The target is the acyl carrier protein of a Thermotogota bacterium, and the binder is a minibinder of 66 residues.

Target sequence: MRDLEIYEIVKGIIVKRMGVSASTVLPQSSLTEDIGADSLELVDLMMDLEEILGIRIENSELSDVETVRDVVNLIESKRRVSV
Starting binder sequence: PPANMTPAERRAARRKRRKILTKLLRMVNAGLAKLRGRSSRRARIYRRRLQDFRAYFIQALAELPQ

In silico complex, binder last:
């Protein structure tokens, strides 16, 4: 799955779960500051991503995620190591 | 990771990580407060996940050098 496809999947889930317009979901958008997700919404997002993409997000990895691009990069790194 | 990070750069990176972990811990605690008294299956799943995050963030803060 290419980077653009992962980005669009992540964006779609954010729009659905957080009820924000697609225009506010940019690669540089902060999940907490720009999009305004609370911790319950972040758990929802994380669980959706784990299920849809067949990945597991570790607790240590979440502390490195601030923006939409960080989410995409995390997913890319996990899919590269799953064969 | 940068092989040539100076001591000052390492201290700044530690301060930044402490701020991030502290923010995340506050958010997790706020989420757990919102779940107080809720007993649905979804609420139990969220509580468990947030409690796991809280435990990690507390431990990570404790292990971070001054």
């Amino acid at each position: 799955m290419r980077d653009l496809e992962i980005y669009e999947i992540v964006k779609g889930i954010i729009v659905k779960r957080m009820g924000v317009s697609a225009s506010t979901v940019l690669p540089q958008s902060s999940l907490t500051e720009d999009i305004g997700a609370d911790s319950l919404e972040l758990v929802d997002l994380m669980m959706d991503l784990e299920e849809i993409l067949g990945i597991r997000i570790e607790n240590s990895e979440l502390s490195d995620v601030e923006t939409v691009r960080d989410v995409v990069n995390l997913i890319e790194s996990k899919r590269r190591v799953s064969v | 990771p940068p092989a040539n990070m100076t001591p000052a750069e390492r201290r700044a990176a530690r301060r930044k990580r402490r701020k991030i972990l502290t923010k995340l811990l506050r958010m997790v605690n706020a989420g757990l407060a919102k779940l107080r008294g809720r007993s649905s299956r979804r609420a139990r799943i969220y509580r468990r996940r947030l409690q796991d995050f809280r435990a990690y963030f507390i431990q990570a803060l404790a292990e971070l050098p001054q």

No laboratory measurement stands behind what follows: the structures are predicted, and each effect is called from how favourably the modelled interface is rated.

The first candidate carries the mutation I20V, on the binder's first helix. Of the two, the working design and the I20V variant, the better predicted binder of the target is neither, so the working design stays as it is. I20 makes only slight contact with the target's S63, and V20 does the same. Valine is a slightly smaller side chain of the same nonpolar kind, which probably explains why so little changes.

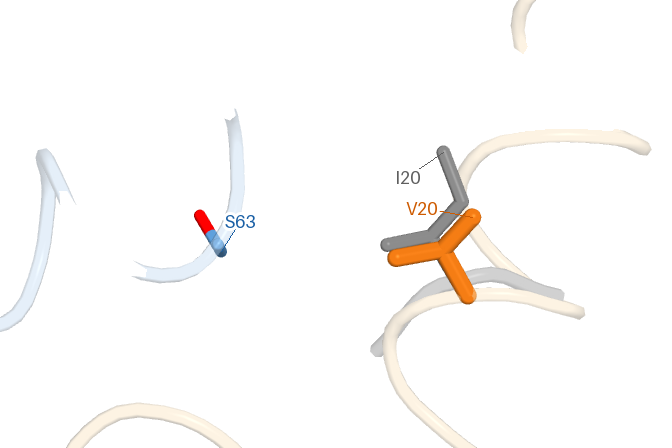
Close-up of I20V beside the target's S63, with the old side chain in gray, the new one in orange and the target in blue. Throughout, dashed lines are the polar contacts of just the one model drawn; only those that persist from model to model count as bonds in the text.

The next candidate places a charged residue at the same position, I20R. With this mutation, the overall complex seems more tightly bound in the prediction, and R20 is carried forward. Where I20 only grazes S63, the side chain of R20 hydrogen-bonds to the backbone of S63 and forms a salt bridge with the target's E66. The binder's Y56, on helix 2, also comes to pack against S63. The likely reason is charge: arginine can pair with an acidic residue, as isoleucine and valine cannot.

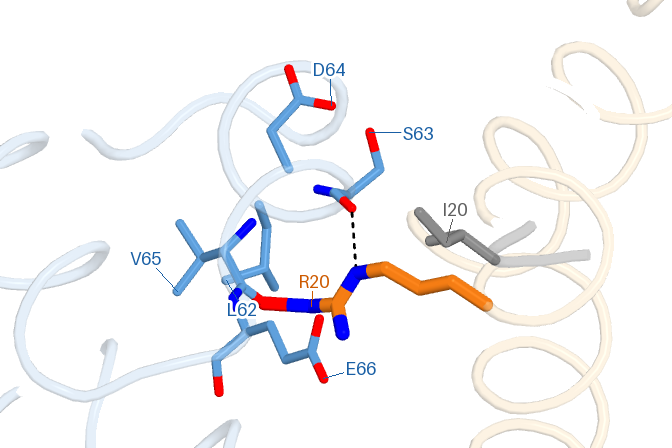
Close-up of I20R with the target's L62, S63, D64, V65 and E66.

It is R14A/M27L, two mutations on helix 1, that is evaluated next, and the resulting binder is predicted to be about as tight as the working design, which is kept. R14 has no lasting contact with the target, and neither does A14. M27 packs against the target's T32 and D38, while its backbone hydrogen-bonds to S39; L27 keeps the backbone bond and the packing on T32 but loses D38. Some packing by R49, F53 and Y56 on helix 2 disappears as well. Leucine is nonpolar and close to methionine in size, which may be why the exchange is tolerated.

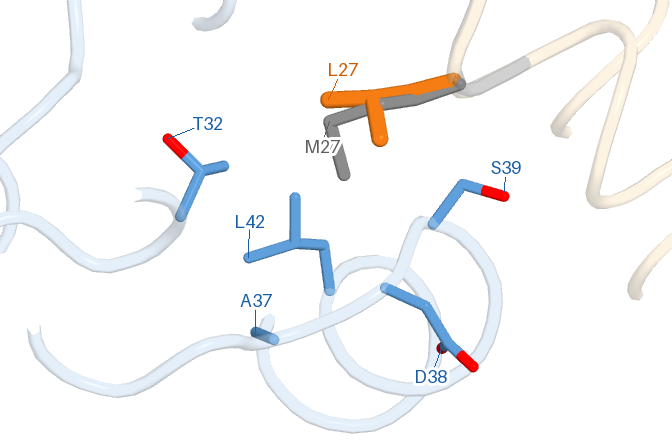
Close-up of M27L, from the R14A/M27L candidate, with the target's T32, A37, D38, S39 and L42.

In the L24F/F53L variant, the interaction with the target is preserved, according to the prediction, and neither mutation is adopted. On helix 1, L24 lies lightly against S63, whereas F24 packs on it more fully. On helix 2, F53 packs against the target's M46, N59 and L62; the smaller L53 keeps N59 and L62 but gives up M46. A gain at one position may offset a loss at the other, but the pair cannot show this.

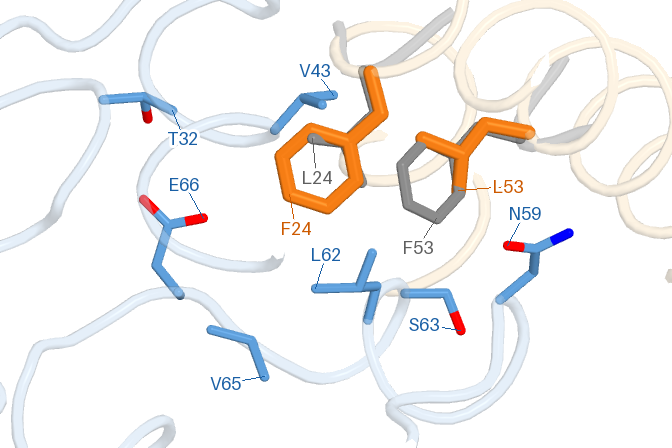
Close-up of L24F and F53L with the target's T32, V43, N59, L62, S63, V65 and E66.

According to the structural model, G31D sharply decreases binding to the target, and the working design is retained. G31 sits on helix 1, just touching the target's S39 and L40. With D31 the model no longer settles on a reliable placement, so its contacts cannot be read. Aspartate brings a negative charge and more bulk to a spot near the target's own D38, and repulsion between like charges is a plausible cause.

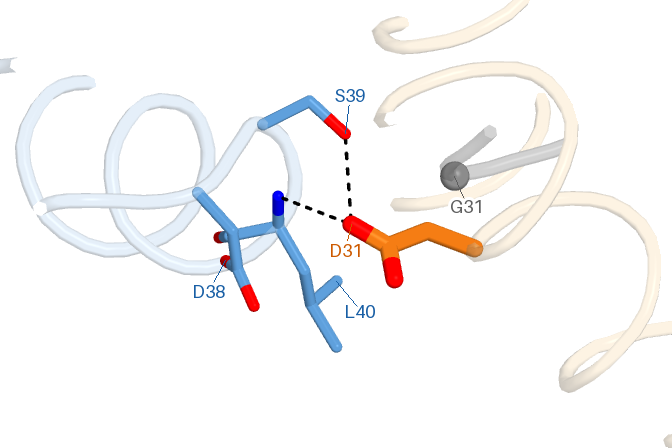
Close-up of G31D with the target's D38, S39 and L40.

On the matter of M27G/R49L, predicted binding suffers badly, and both mutations are dropped. In the working design M27 packs on T32 and D38. On helix 2, R49 packs on the target's V43 and M46, forms a salt bridge with E50, and hydrogen-bonds through its side chain to the backbone of I57. Neither G27 nor L49 is placed with confidence. Glycine has no side chain to pack and leucine has no charge to offer E50, so either loss could contribute; the pair does not separate them.

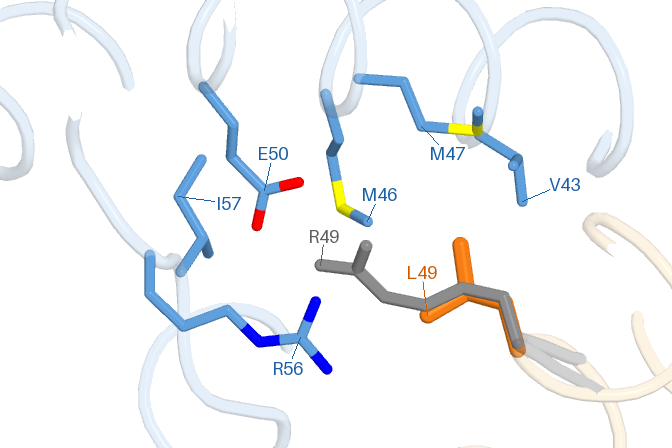
Close-up of R49L, from the M27G/R49L candidate, laid onto the earlier design's pose, with the target's V43, M46, M47, E50, R56 and I57.

M27A/R49M alters the same two positions with different side chains. Of the two, the working design and this variant, the better predicted binder is the working design, by a wide margin. Again the model gives no trustworthy position for either new residue. Alanine is much smaller than methionine, and the new methionine, though long enough to pack, lacks arginine's charge. These are the same two kinds of loss as before, and they are still entangled.

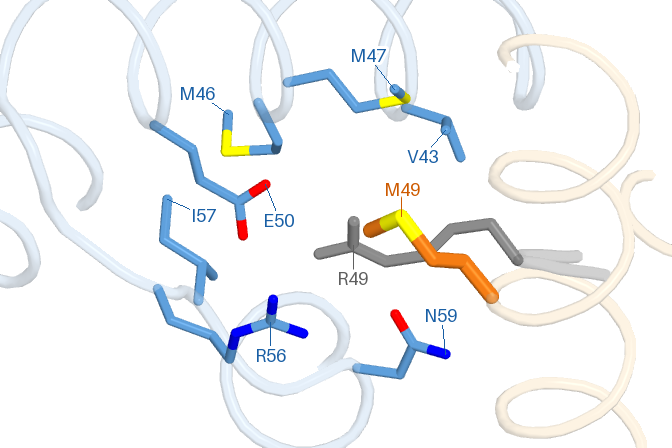
Close-up of R49M, from the M27A/R49M candidate, with the target's V43, M46, M47, E50, R56, I57 and N59.

With R20P/Y46R, the overall complex seems more loosely bound in the prediction, and the working design stands. P20 loses both the hydrogen bond to the backbone of S63 and the salt bridge with E66. On helix 2, Y46 packs on the target's L40, V43, D44 and M47 and hydrogen-bonds to D44; R46 keeps only a link to D44, now a salt bridge. Proline has no charge and fits poorly within a helix, while arginine gives up the aromatic ring, so both changes are suspects and neither can be singled out.

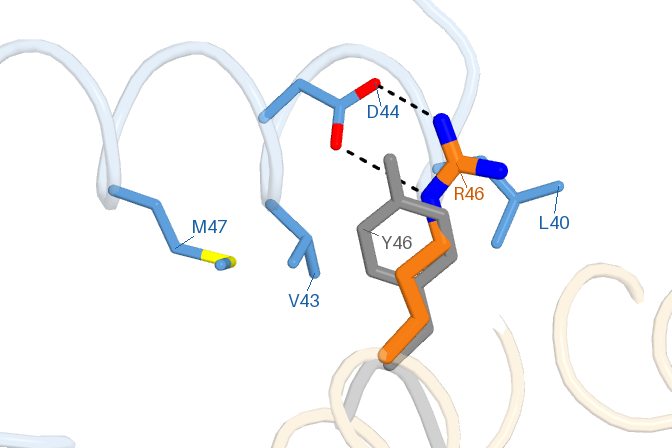
Close-up of Y46R, from the R20P/Y46R candidate, with the target's L40, V43, D44 and M47.

It is R14A, now on its own, that is evaluated next, and the resulting binder is predicted to be about as tight as the working design, which remains unchanged. Neither R14 nor A14 has a steady contact with the target. A salt bridge does appear elsewhere, between the binder's R42 and the target's D44, but it brings no visible advantage here. The simplest inference is that a side chain pointing at nothing on the target can be trimmed at little cost.

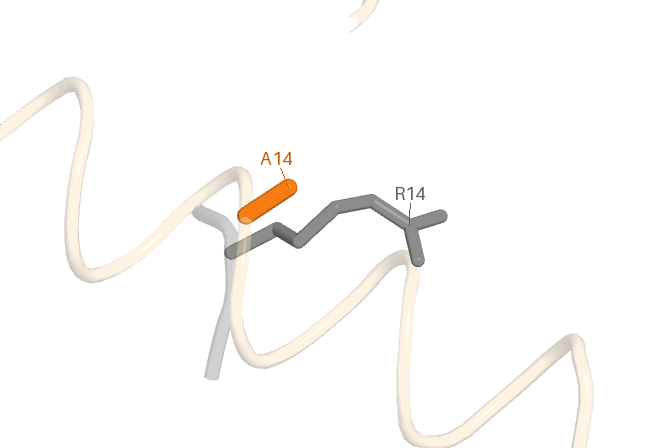
Close-up of R14A, where no target residue is close enough to be drawn.

In the K23H variant, the interaction with the target is weakened, by the model's reckoning, and K23 is kept. This lysine, on helix 1, hydrogen-bonds to the target's T32 and forms a salt bridge with E33. H23 cannot be positioned reliably. Histidine is shorter than lysine and mostly uncharged at neutral pH, so it is probably a poor substitute opposite a glutamate.

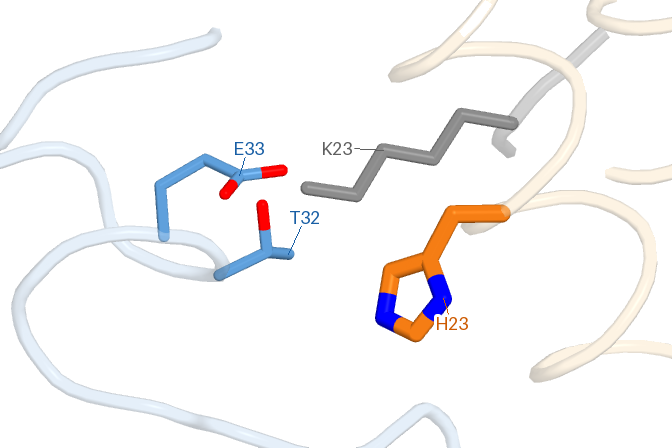
Close-up of K23H with the target's T32 and E33.

According to the structural model, L35N greatly decreases binding to the target, and the mutation is not taken up. L35, towards the end of helix 1, packs on the target's L40, one nonpolar side chain against another. The placement of N35 is too uncertain to interpret. Asparagine is polar and has little to offer a leucine, which likely accounts for at least part of the loss.

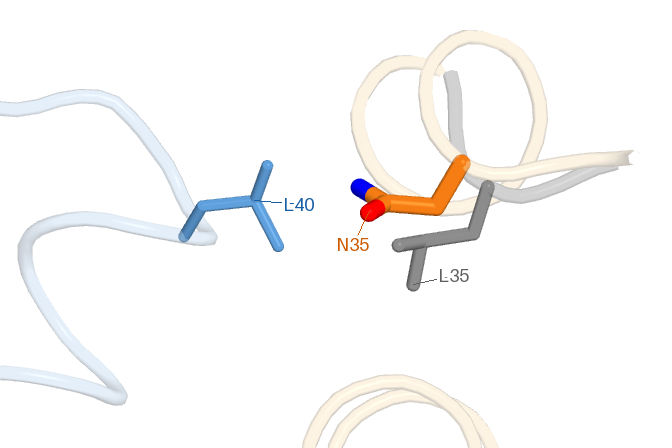
Close-up of L35N with the target's L40.

On the matter of K34Y, predicted binding is essentially unaffected, and the working design is left as it was. K34, next to L35 on helix 1, forms a salt bridge with the target's D38 and also packs on L40. Y34 loses the salt bridge but still packs on L40. The aromatic ring may make up in nonpolar contact for what the lost charge gave.

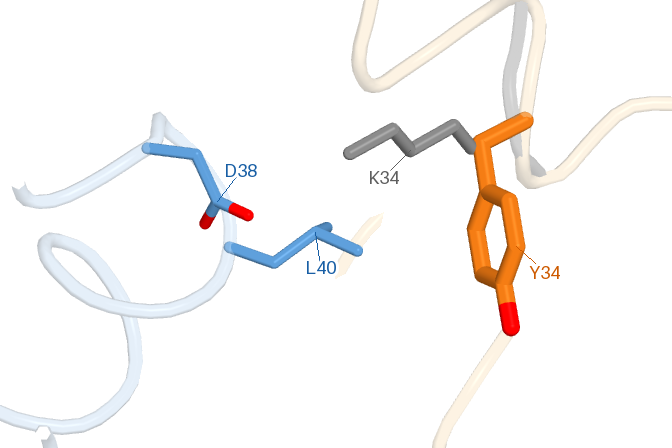
Close-up of K34Y with the target's D38 and L40.

F53Q returns to helix 2. Of the two, the working design and the F53Q variant, the better predicted binder is the variant, and Q53 is carried forward. The new side chain still packs on the target's N59 and L62 but leaves M46. R42 gains a salt bridge with D44, while R49 loses M46, and both Y56 and F57 lose S63. Contacts alone therefore do not account for the gain. Glutamine's polarity may suit a position beside N59 better than a large nonpolar ring does, but this is tentative.

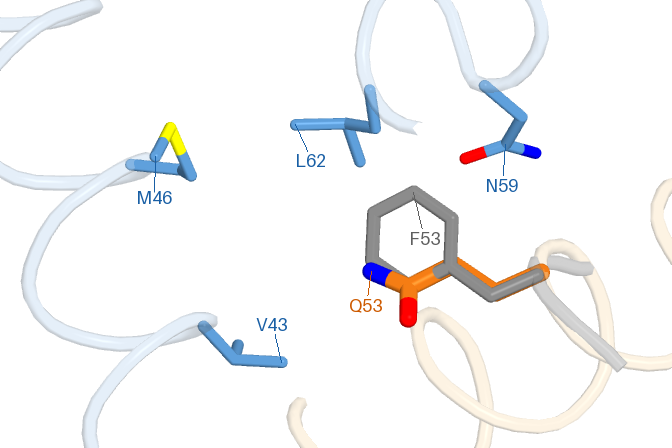
Close-up of F53Q with the target's V43, M46, N59 and L62.

With V28R/D52G, the overall complex seems more tightly bound in the prediction, and both mutations join the working design. On helix 1, V28 skims S39, and R28 lies just as lightly against S39 and L42. On helix 2, D52 hydrogen-bonds to the target's N59 through its backbone, and G52 keeps that bond. Elsewhere, L50 comes to pack on S39 and F57 on S63. One mutation adds a positive charge and the other removes a negative one, which may favour an acidic target; the share of each is unknown.

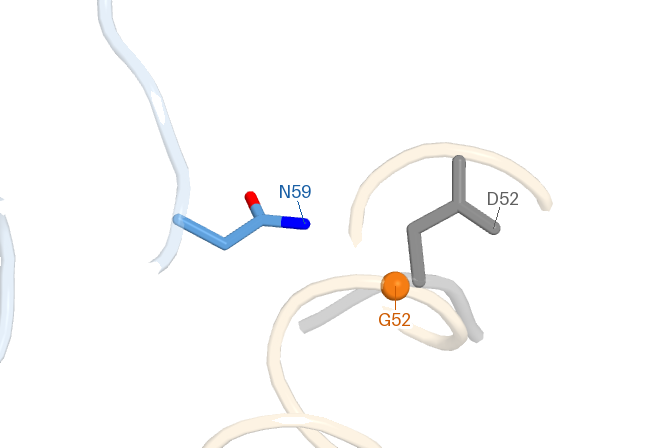
Close-up of D52G, from the V28R/D52G candidate, with the target's N59.

It is A12K that is evaluated next, and the resulting binder is predicted to be about as tight as the working design, which is kept. Near the start of helix 1, neither A12 nor K12 has a steady contact with the target. An added positive charge seems to count for little where no acidic partner is within reach.

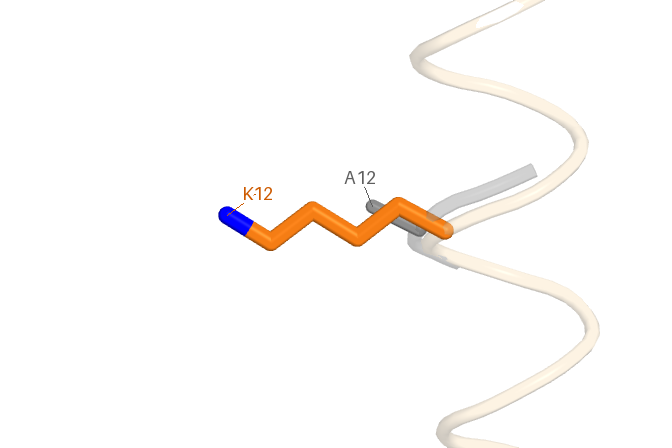
Close-up of A12K, where no target residue is close enough to be drawn.

In the M27R variant, the interaction with the target is predicted to be weakened, and M27 stays. In the current working design M27 packs on T32, D38 and S39. R27 keeps only T32, although its side chain gains a hydrogen bond to the backbone of the target's A37, and the residue's own backbone still bonds to S39. K23 also loses its hydrogen bond to T32. A long charged side chain appears to be a poor replacement for a nonpolar one here, even with D38 close by.

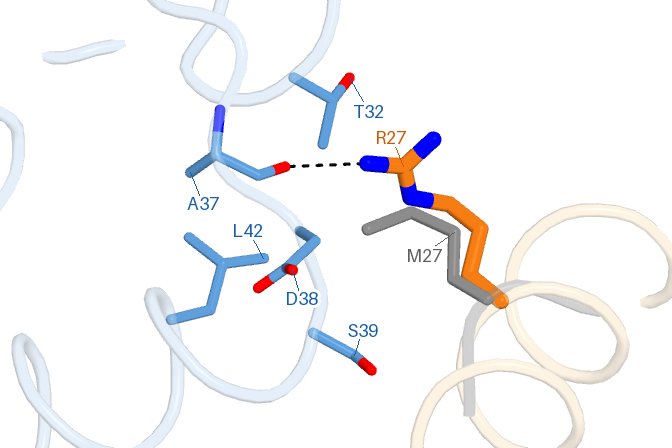
Close-up of M27R with the target's T32, A37, D38, S39 and L42.

According to the structural model, Y46Q leaves binding to the target about where it was, and the mutation is not carried forward. Y46 packs on L40, V43 and D44 and hydrogen-bonds to D44; Q46 keeps the packing on L40 and the hydrogen bond but loses the rest. Glutamine is still polar enough to bond with D44, which may be what makes the loss of the ring bearable.

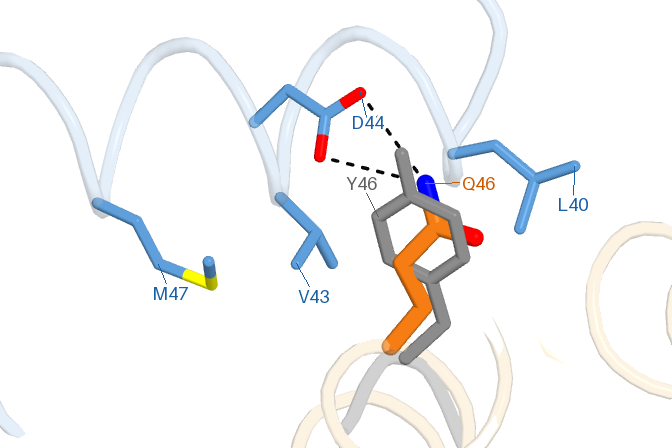
Close-up of Y46Q with the target's L40, V43, D44 and M47.

On the matter of R49M, tested here without a change at M27, predicted binding is barely altered, and R49 remains. The arginine packs on V43 and M47 and forms a salt bridge with E50, but it also lies near the target's R56, a like charge. M49 keeps the packing and loses the salt bridge, while K34 no longer packs on L40. Relief from R56 may offset the loss of E50. The result also turns suspicion for the earlier M27A/R49M failure towards M27A, though the surrounding design has since changed.

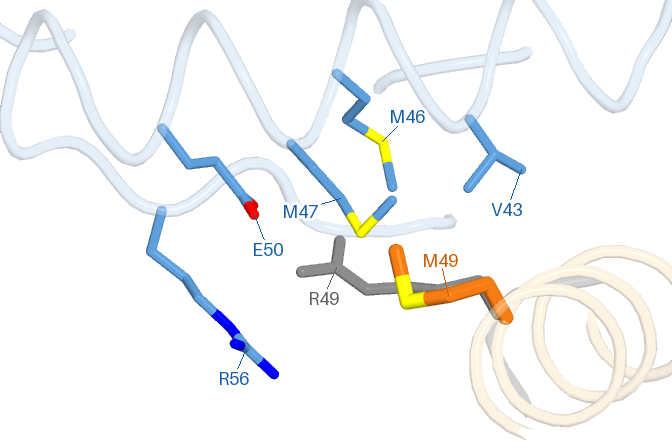
Close-up of R49M with the target's V43, M46, M47, E50 and R56.

M27W/R28Y puts two aromatic residues side by side on helix 1. Of the two, the working design and this variant, the better predicted binder is the working design, by a large margin. W27 touches more of the target than M27 does, adding A37 and L42, and Y28 packs on S39. Yet R17 and R20 lose their hydrogen bonds to S63, and K23 loses its bond to T32. The added bulk may disturb these polar contacts, though the pair leaves open which residue is responsible.

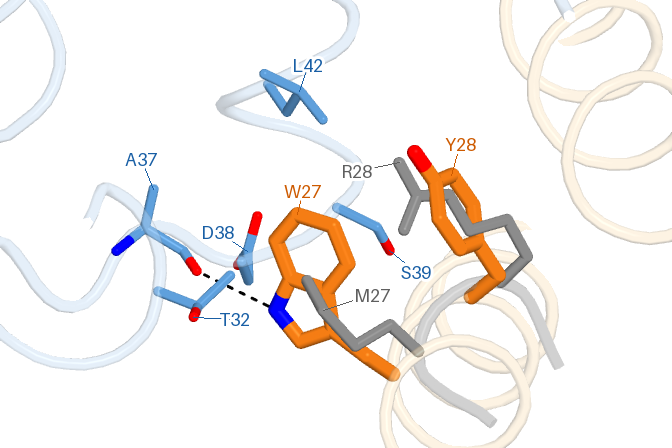
Close-up of M27W and R28Y with the target's T32, A37, D38, S39 and L42.

The best design overall is therefore the one that carries I20R, F53Q, V28R and D52G, and it is predicted to bind far better than the starting binder.

Final binder sequence: PPANMTPAERRAARRKRRKRLTKLLRMRNAGLAKLRGRSSRRARIYRRRLQGQRAYFIQALAELPQ

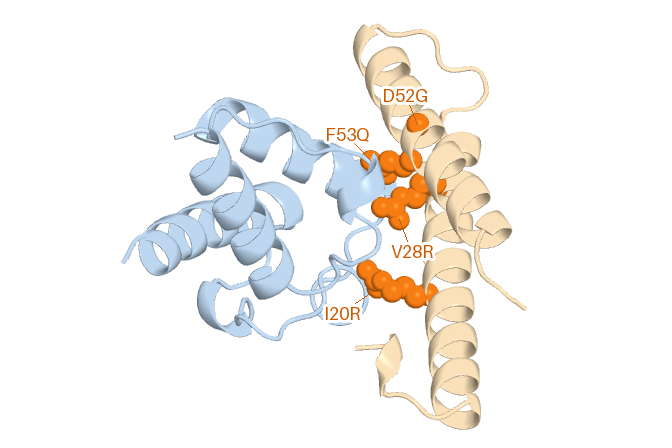
The whole final complex, with the target in pale blue, the binder in pale orange and the side chains that differ from the start as orange spheres.

Taken together, the predictions favor a binder that sets positive charge against this target's acidic residues and keeps a few nonpolar contacts between them. On helix 1, position 20 wants arginine, which reaches S63 and E66, and position 23 wants lysine, facing T32 and E33. R17, never varied, makes similar contacts with S63 and D64. Position 35 needs a nonpolar side chain against L40; asparagine there is very costly. Position 27 seems to want a nonpolar side chain of middling size: arginine weakens the predicted binding by itself, leucine is tolerated alongside R14A, and glycine, alanine and tryptophan appear only in pairs that fail.

Other positions are more forgiving. Position 34 accepts tyrosine in place of lysine, position 46 accepts glutamine in place of tyrosine, and position 49 accepts methionine in place of arginine, at least in the designs where each is tried alone. At position 53 glutamine is favored over phenylalanine. R28 and G52 help as a pair, with their separate contributions unresolved. Positions 12 and 14 touch nothing on the target and matter little.

What the predictions advise against is a negative charge at position 31, near D38, a polar residue at position 35, and the loss of the charged partners at positions 20 and 23, although for position 20 the evidence from removing the arginine comes only from a pair. More contact is not a reliable guide in itself: the tryptophan and tyrosine pair touches more of the target and is still predicted to bind far worse.